Reading the interface of a minibinder for TsaE

The binder covers an exposed strand of TsaE, the loops leading into it and part of a neighbouring helical stretch. This target, from the Terrabacteria group, is a tRNA threonylcarbamoyladenosine biosynthesis protein, and the binder is an 89-residue minibinder. All structures and outcomes here are computational predictions, and none has been measured experimentally.

Target sequence: MGKSINIISHSPEETVKIGTKIAPFIGIGKIVYLNGDLGTGKTTLVQGITSYYNCLQRAKSPTFIIISSYKGDIQVHHCDLFRINNSEEIFDLSIEEYLETGNLIIEWPEKASIYLPPPTLEINFKHTSSDTNRNIILYSENEELIDAI

Starting binder: MRRRRRRRELWREFSRDEGGYRFELKAYRRRDGGPNRVTYKFAAIDADGEEAALAVFTEPVEPLDDDDFDAALARLDELAAEALEERRR

A model of the two together, with the target as the first chain:
Amino acid sequence: MGKSINIISHSPEETVKIGTKIAPFIGIGKIVYLNGDLGTGKTTLVQGITSYYNCLQRAKSPTFIIISSYKGDIQVHHCDLFRINNSEEIFDLSIEEYLETGNLIIEWPEKASIYLPPPTLEINFKHTSSDTNRNIILYSENEELIDAI
Amino acid sequence: MRRRRRRRELWREFSRDEGGYRFELKAYRRRDGGPNRVTYKFAAIDADGEEAALAVFTEPVEPLDDDDFDAALARLDELAAEALEERRR
């Protein structure tokens, strides 16, 4: 019913390259879920996406910010829901408006899952036995997207 | 069929020009006086009128007062500094 691929990343640089490789398939109007624990490389992958779209600012780890938007060839909207305590808080963010100008990349989507639109691509980050290696699993209902990556 | 209403209204705003940007901070509160939370929108607007950088954050408040906006202005200073640093690259 959908398709996944599993990629081992051996370094932050490899994780950035994975983001760059994914970016052409997640243009304006596309939604990506990033699932994984803190420190697994989610923001590092976003840096590859913003680099691909020639964004003026480098993607950085969220601090107090829920949505950061990076202007480039398109806008890359990075949404980190870690701080959300009530899923209804998503309505105060008007996330649908961001899809008019760019993609939307959501960390911790489970914080508001019943109110989020479904993803174009879902990415799961797992630690391996190595401190530097990451298991990055890409899933989409659109099998052609997975085949083209 | 009811048309959906905006749930939030502009409460405060501030802007300044610096380093080729217009930095804006807009604060939105709930119209109905409901849950005590403010949504802040930061924008760095370049000379062409484009939003070069945007950041959104929320803060709980109880009750909402001018000290909450003053604290958000300190966040504006942080975000503006980041935008100015990136421009020099």
């Amino acid at each position: 019913m959908g398709k996944s691929i599993n990629i081992i990343s051996h370094s932050p640089e490899e994780t950035v390259k994975i983001g760059t490789k994914i970016a052409p398939f997640i243009g304006i109007g596309k939604i990506v879920y990033l699932n994984g624990d803190l420190g697994t490389g989610k923001t590092t992958l976003v840096q590859g996406i913003t680099s691909y779209y020639n964004c003026l600012q480098r993607a950085k780890s969220p601090t107090f910010i829920i949505i950061s938007s990076y202007k480039g060839d398109i806008q890359v909207h990075h949404c980190d829901l870690f701080r959300i305590n009530n899923s209804e808080e998503i309505f105060d963010l008007s996330i649908e408006e961001y899809l008019e100008t760019g993609n939307l990349i959501i960390e911790w989507p489970e914080k508001a899952s019943i109110y989020l639109p479904p993803p174009t691509l879902e990415i799961n980050f797992k630690h391996t036995s190595s401190d530097t290696n990451r298991n990055i699993i890409l899933y989409s209902e659109n099998e052609e997207l997975i085949d083209a990556i | 069929m009811r048309r959906r209403r905006r749930r939030r209204e502009l409460w405060r705003e501030f802007s300044r020009d610096e380093g080729g940007y217009r930095f804006e901070l807009k604060a939105y509160r709930r119209r109905d006086g409901g849950p005590n939370r403010v949504t802040y929108k930061f924008a760095a607007i370049d000379a062409d009128g484009e939003e070069a950088a945007l950041a959104v954050f929320t803060e709980p408040v109880e009750p909402l007062d001018d000290d909450d906006f003053d604290a958000a202005l300190a966040r504006l200073d942080e975000l503006a500094a980041e935008a100015l640093e990136e421009r020099r690259r």

At the start, the binder's fourth strand pairs with the target's Ile66, Ile67 and Ser69 through backbone hydrogen bonds. The binder's helix lies against the target's Gln57, Lys60 and Phe64. Each round mutates the current lead, initially this starting design, and is compared with it. Mutations are carried forward only when a new lead is named.

The first round makes A52P on the binder's fourth strand, where alanine grazes the target's Leu56, Ser69 and Lys71. The variant ranks far lower, and the model cannot place it on the target with confidence. Proline lacks an amide hydrogen and restricts the backbone, so it probably disrupts the strand pairing.

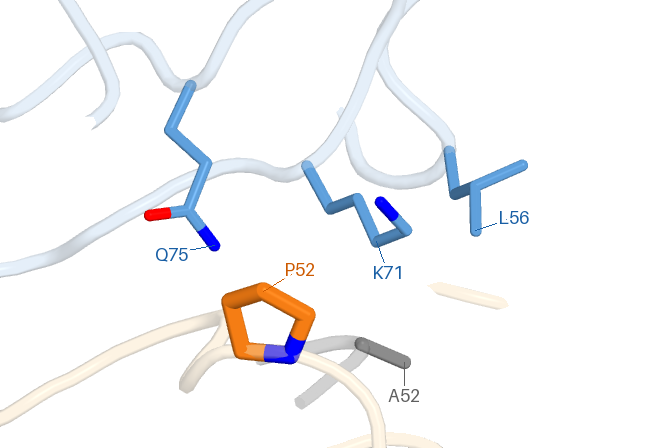
A52P, overlaid on the earlier pose near the target's Leu56, Lys71 and Gln75, with the old side chain gray, the new one orange and target residues blue. Each close-up shows one of several predicted models, with close polar atoms joined by dashes; the text goes by what most predictions agree on, which may be fewer bonds.

Next comes A55F, on the same strand, replacing an alanine that rests against the target's Ile65. Predicted affinity increases, and this becomes the current lead. The ring keeps Ile65 and reaches Ser68 and Tyr70, probably covering surface that a methyl group leaves open. The binder's Ala52 also gains a backbone hydrogen bond to the target's Lys71, while its Glu50 loses a salt bridge there.

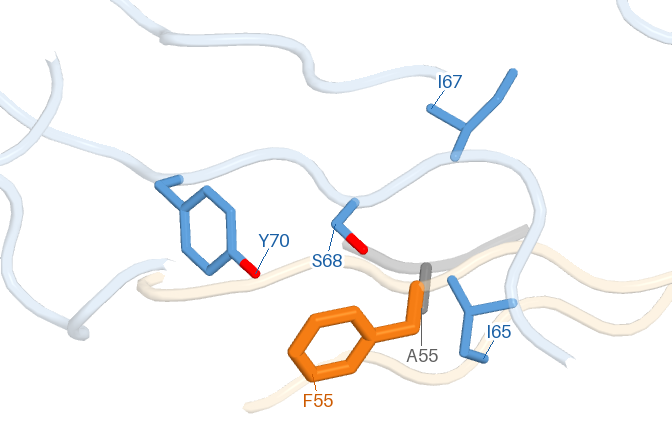
A55F with the target's Ile65, Ile67, Ser68 and Tyr70.

R7F and L79I arrive together. The binder's Arg7, in a loop, has no lasting target contact, while its helical Leu79 leans on the target's Phe64. Computed binding goes down. The pose shifts, and neither new residue keeps a steady contact. Isoleucine branches close to the backbone and may fit this helix site poorly, but the two effects cannot be separated.

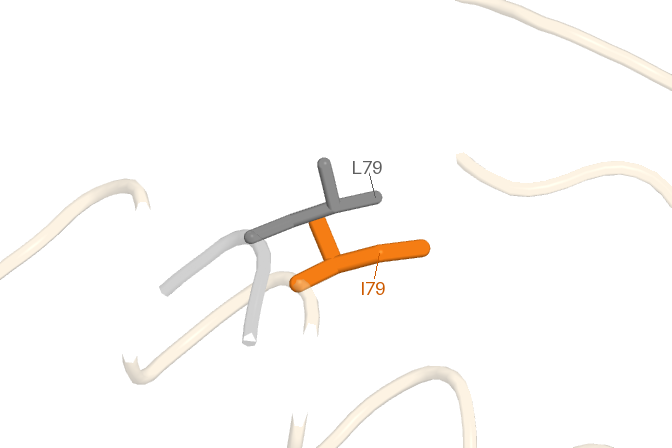
L79I, with the old binder overlaid on the new pose and no target residue near enough to draw.

E51Y changes a loop glutamate that only brushes the target's Lys71. The design ranks lower. Tyr51 makes a backbone hydrogen bond to the target's Gln75, but the binder's Ala52 and Ala53 lose their packing on the target's Leu56 and Gln57. The new bond apparently does not compensate for a loosened strand.

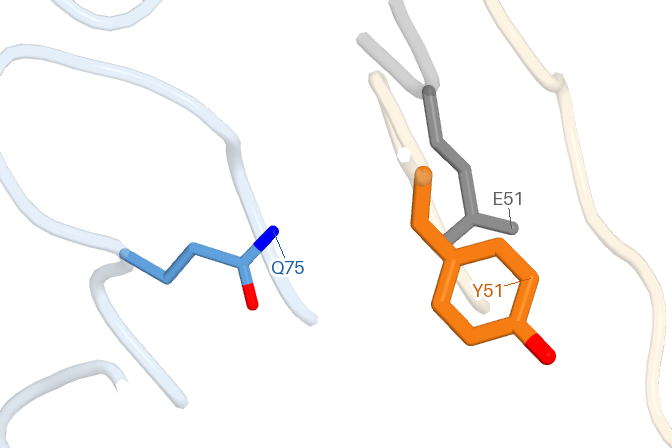
E51Y beside the target's Gln75.

The following round tries A52Q. In the current lead, this alanine sits against the target's Leu56 and pairs its backbone with Lys71. The mutation is predicted to be very damaging. Glutamine preserves both interactions, so the local contacts do not explain the result. Farther away, the binder's Tyr21 and Arg75 let go of the target's Gln57 and Phe64, respectively.

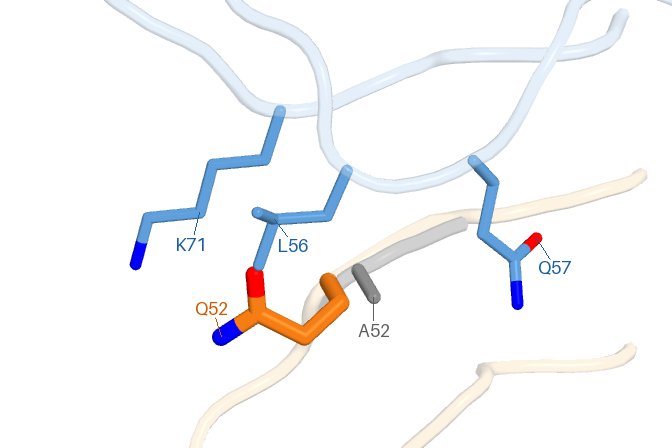
A52Q among the target's Leu56, Gln57 and Lys71.

V56L is paired with L79Y. The binder's Val56 makes backbone hydrogen bonds to the target's Ile66 and Ile67 and nestles against Ile67, while its Leu79 touches Phe64. Predicted affinity decreases sharply. In a shifted pose, Leu56 of the binder meets the target's Leu93 and loses those backbone bonds, and Tyr79 finds no steady partner. Either larger side chain could be pushing the strands out of alignment.

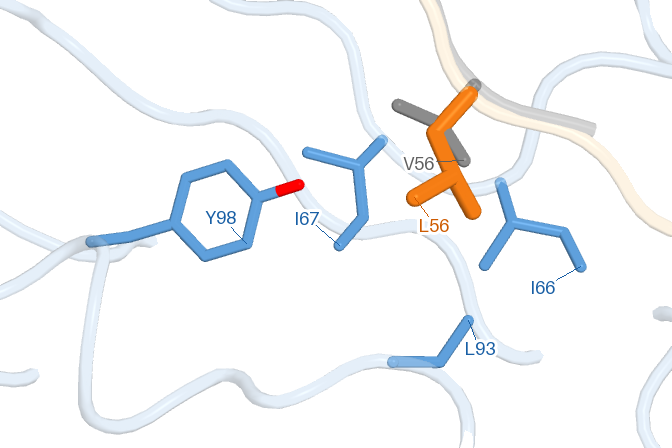
V56L with the target's Ile66, Ile67, Leu93 and Tyr98.

A52F and E86N are tested next. The binder's Ala52 contacts the target's Leu56 and Lys71, and its helical Glu86 lies against Gln57 and Arg58, hydrogen bonding to the latter's backbone. The pair is predicted to be tolerated, with about the same rank, and the lead stays. The binder docks differently: Phe52 pairs with the target's Ser69, and Asn86 touches Pro62 and bonds to Ser68. A similar rank in another pose says little about how either residue would fit the original one.

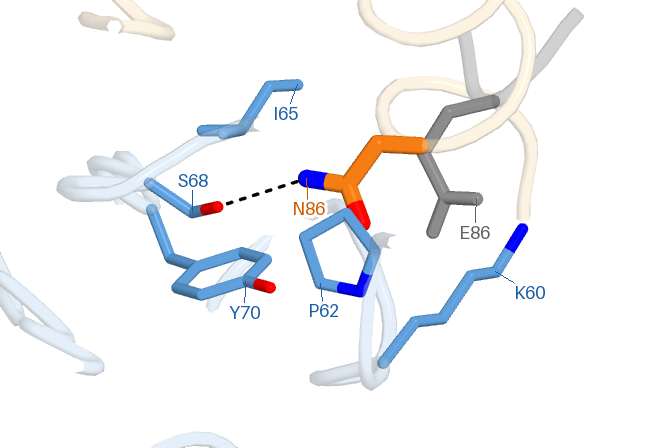
E86N, with the old binder overlaid on the new pose, near the target's Lys60, Pro62, Ile65, Ser68 and Tyr70.

E82S shortens a helix glutamate that, in the current lead, makes only glancing contact with the target's Lys60 and Pro62. Computed binding goes up, giving a new lead. Serine itself just skims Gln57 and Lys60, but its neighbours engage: the binder's Glu78 meets the target's Phe64, and its Ala83 and Glu86 gain backbone hydrogen bonds to Gln57 and Arg58, respectively. A smaller side chain plausibly lets the helix settle against the target's loop.

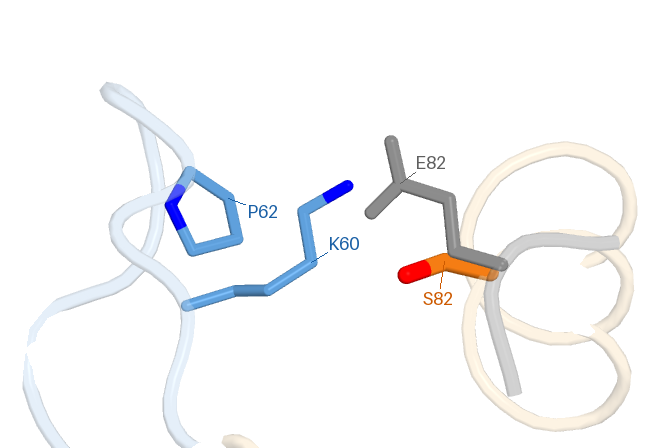
E82S near the target's Lys60 and Pro62.

R75F replaces a helix arginine that lies along the target's Phe64. This design ranks much lower. The new ring contacts the target's Ile65 instead, and the binder's Glu78 and Leu79 lose Phe64 too. Arginine's long, flexible chain may suit this spot better than a rigid ring, even though the partner is aromatic.

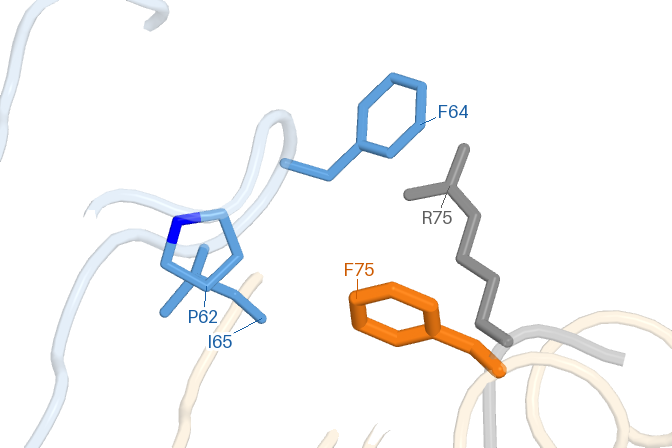
R75F with the target's Pro62, Phe64 and Ile65.

V56A trims the binder valine that pairs with the target's Ile66 and Ile67 and presses on Ile67. Computed binding goes down steeply. The backbone hydrogen bonds survive, but the side-chain packing disappears. Valine favors strands and supplies a compact hydrophobic surface, a combination that neither alanine nor the earlier leucine appears to reproduce.

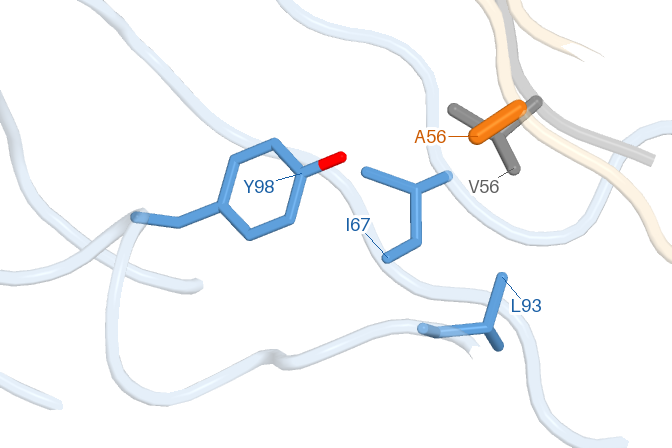
V56A facing the target's Ile67, Leu93 and Tyr98.

R6K and R8Q alter the binder's arginine-rich beginning, where Arg6 forms a salt bridge with the target's Glu97 and Arg8 rests on Asp92. The pair is predicted to be advantageous and joins the current lead. Lys6 has no steady contact and Gln8 hardly reaches Asp92, while the distant binder residue Glu85 gains a backbone hydrogen bond to the target's Arg58. The local contacts offer no explanation, and neither mutation can be credited alone.

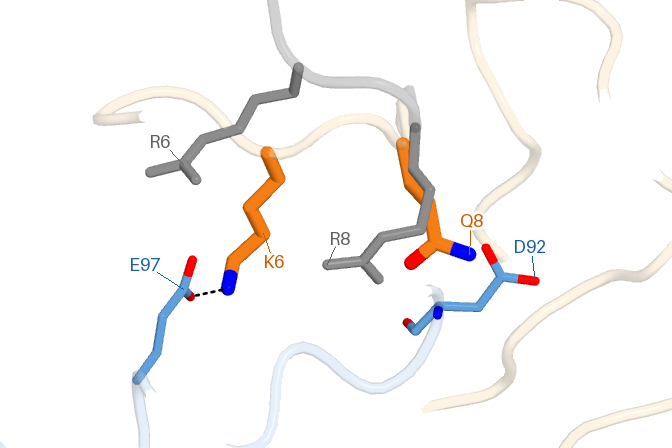
R6K and R8Q, with the old binder overlaid on the new pose, near the target's Asp92 and Glu97.

R37H, on the binder's third strand, replaces an arginine that packs against the target's Glu89 and forms a salt bridge with it. Predicted affinity is essentially unchanged, so the lead keeps arginine. Histidine touches the target's Glu88, Glu89 and Asp92 and hydrogen bonds to Asp92. These contacts, with new ones from the binder's Arg4 and Arg7, may offset the lost bridge.

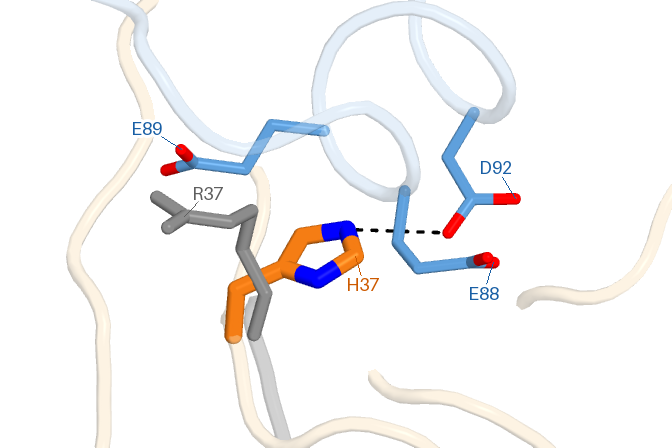
R37H beside the target's Glu88, Glu89 and Asp92.

F57Y adds a hydroxyl to the binder ring that lies against the target's Phe64 and Ile65. Predicted affinity decreases. Tyrosine retains both contacts, although the binder's Glu85 and Arg88 lose contacts with the target's Arg58 and Gln57, respectively. A polar group with no evident partner may be costly in this hydrophobic setting.

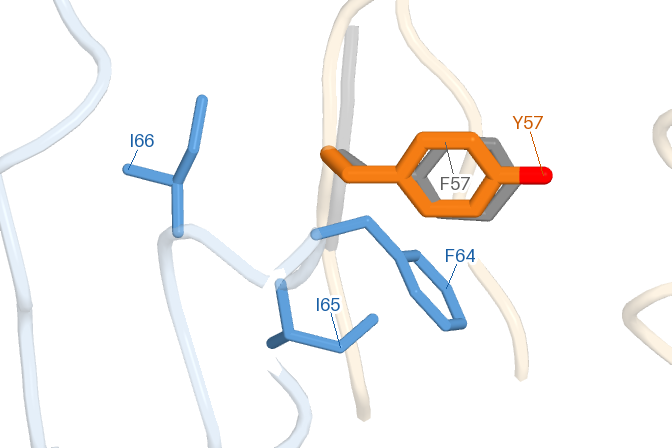
F57Y with the target's Phe64, Ile65 and Ile66.

F57G comes with A83V. The binder's Phe57 covers the target's Phe64 and Ile65, and its Ala83 makes a backbone hydrogen bond to Gln57. The combination is predicted to be severely damaging. The pose shifts, glycine scarcely touches the target, valine makes no lasting contact, and the binder's Val56 and Thr58 lose their packing. Removing the ring and crowding the helix are both plausible causes.

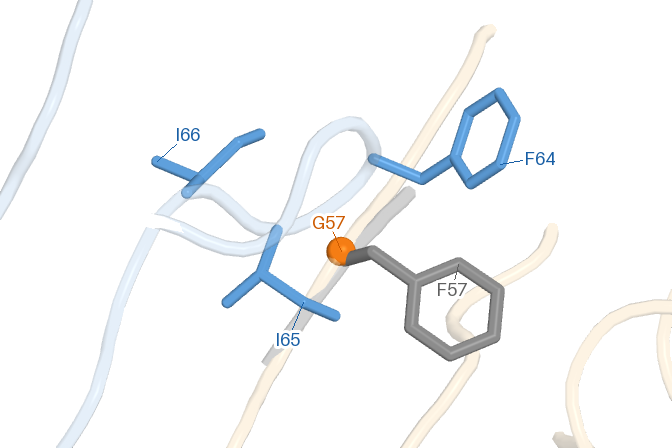
F57G near the target's Phe64, Ile65 and Ile66.

A83F changes that same helix alanine alone, with its backbone bond to the target's Gln57. The variant ranks far lower. It adopts a different pose in which Phe83 has no steady target contact. Together with the valine variant, this suggests that the original arrangement leaves little room for a larger side chain.

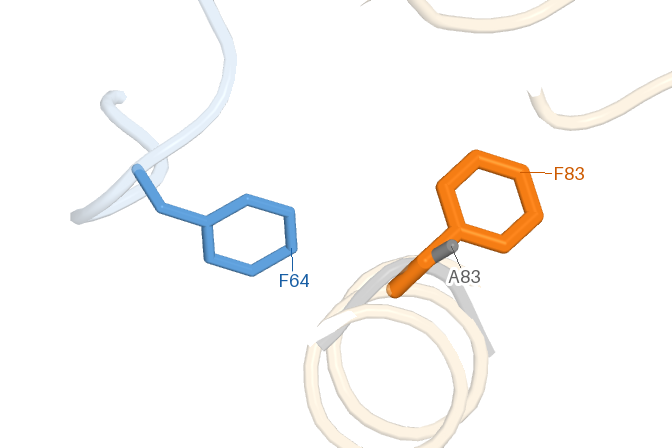
A83F, with the old binder overlaid on the new pose, and the target's Phe64.

R30N, on the binder's second strand, replaces an arginine that forms a salt bridge with the target's Asp92. Computed binding goes down. Asparagine makes only faint contact with Asp92, and the binder's Glu85 and Arg88 again lose contacts with the target's loop. Being shorter and neutral, asparagine probably cannot supply the reach and charge this site favors.

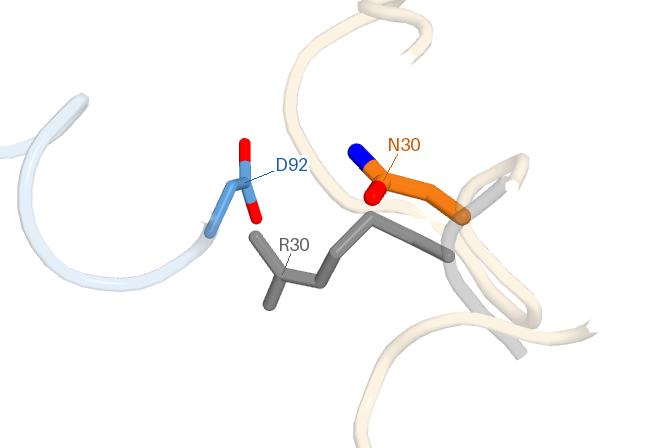
R30N opposite the target's Asp92.

E51L revisits the loop glutamate at the fringe of the target's Lys71. Predicted affinity decreases substantially. Leucine only grazes the target's Lys71 and Gln75, while the binder's Glu85 and Glu86 lose backbone bonds to Arg58. Both this and the tyrosine substitution remove a charge from the loop, which may matter, though the direct contacts cannot account for so large a loss.

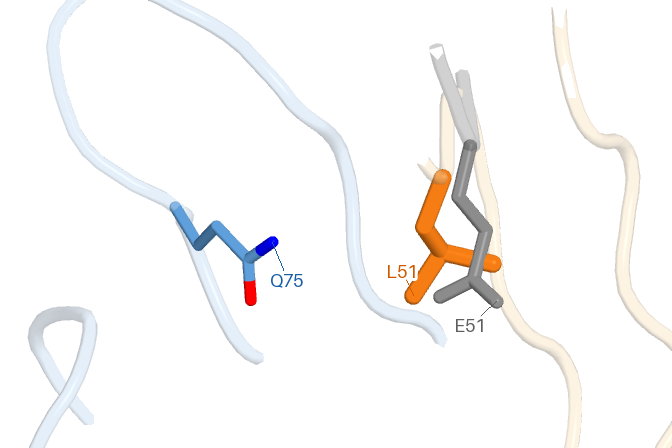
E51L near the target's Gln75.

F55R is combined with E78D. The binder's Phe55 now contacts the target's Ser61, Ile65, Ser68 and Tyr70, and its Glu78 rests on Pro62. The design ranks much lower. Arginine keeps the ring's contacts except Ser61 and bonds to the backbone of Ser69, but Asp78 has no steady contact and the binder's Ala52 comes away from the target. Burying a charge and shortening the helix side chain could each contribute.

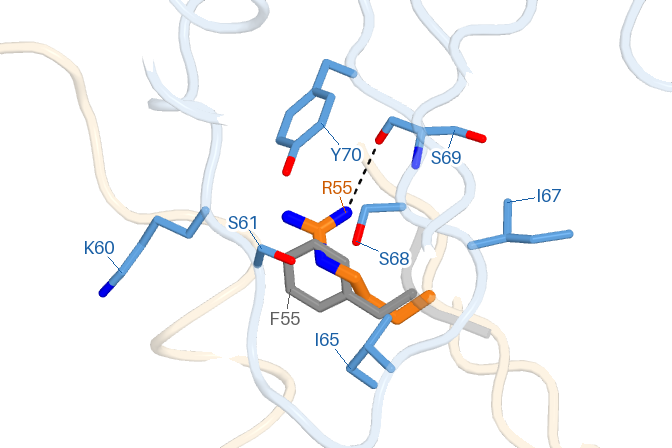
F55R among the target's Lys60, Ser61, Ile65, Ile67, Ser68, Ser69 and Tyr70.

The best design overall carries A55F, E82S, R6K and R8Q. It ranks far higher than the start, and its interface is predicted with confidence.

Final binder: MRRRRKRQELWREFSRDEGGYRFELKAYRRRDGGPNRVTYKFAAIDADGEEAALFVFTEPVEPLDDDDFDAALARLDELAASALEERRR

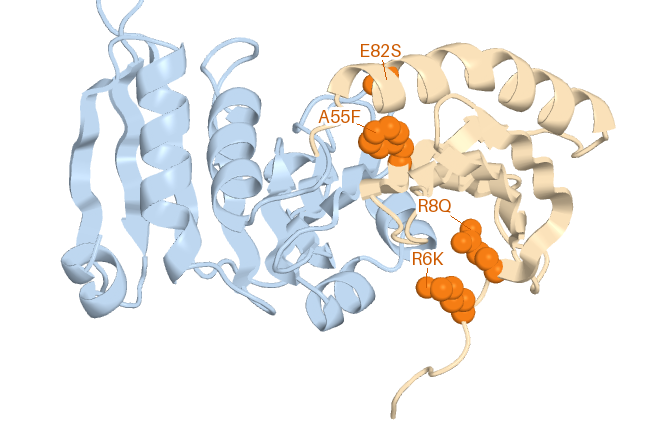
The final complex, with the target pale blue, the binder pale orange and side chains that differ from the start shown as orange spheres.

For this target, the predictions favor a binder strand paired with the target's Ile66, Ile67, Ser69 and Lys71 through binder positions 52, 54 and 56. Along that strand they prefer Ala52 in this pose, an aromatic Phe55 against the target's Ile65 and Tyr70, a compact Val56 against Ile67, and a nonpolar Phe57 over Phe64 and Ile65.

On the binder's helix, they favor small residues at 82 and 83 beside the target's loop, and Arg75 against its Phe64. Leu79 also packs there, though it is never mutated alone. Toward the target's acidic patch, Arg30 is preferred for reaching Asp92, while position 37 accepts arginine or histidine.

The predictions argue against proline or glutamine at binder position 52, tyrosine or leucine in place of Glu51, a smaller residue at 56, a hydroxyl on the ring at 57, and phenylalanine at 75 or 83. They favor keeping the paired strand and the helix seated together, since a new local contact often accompanies a weaker predicted interface when either is disturbed.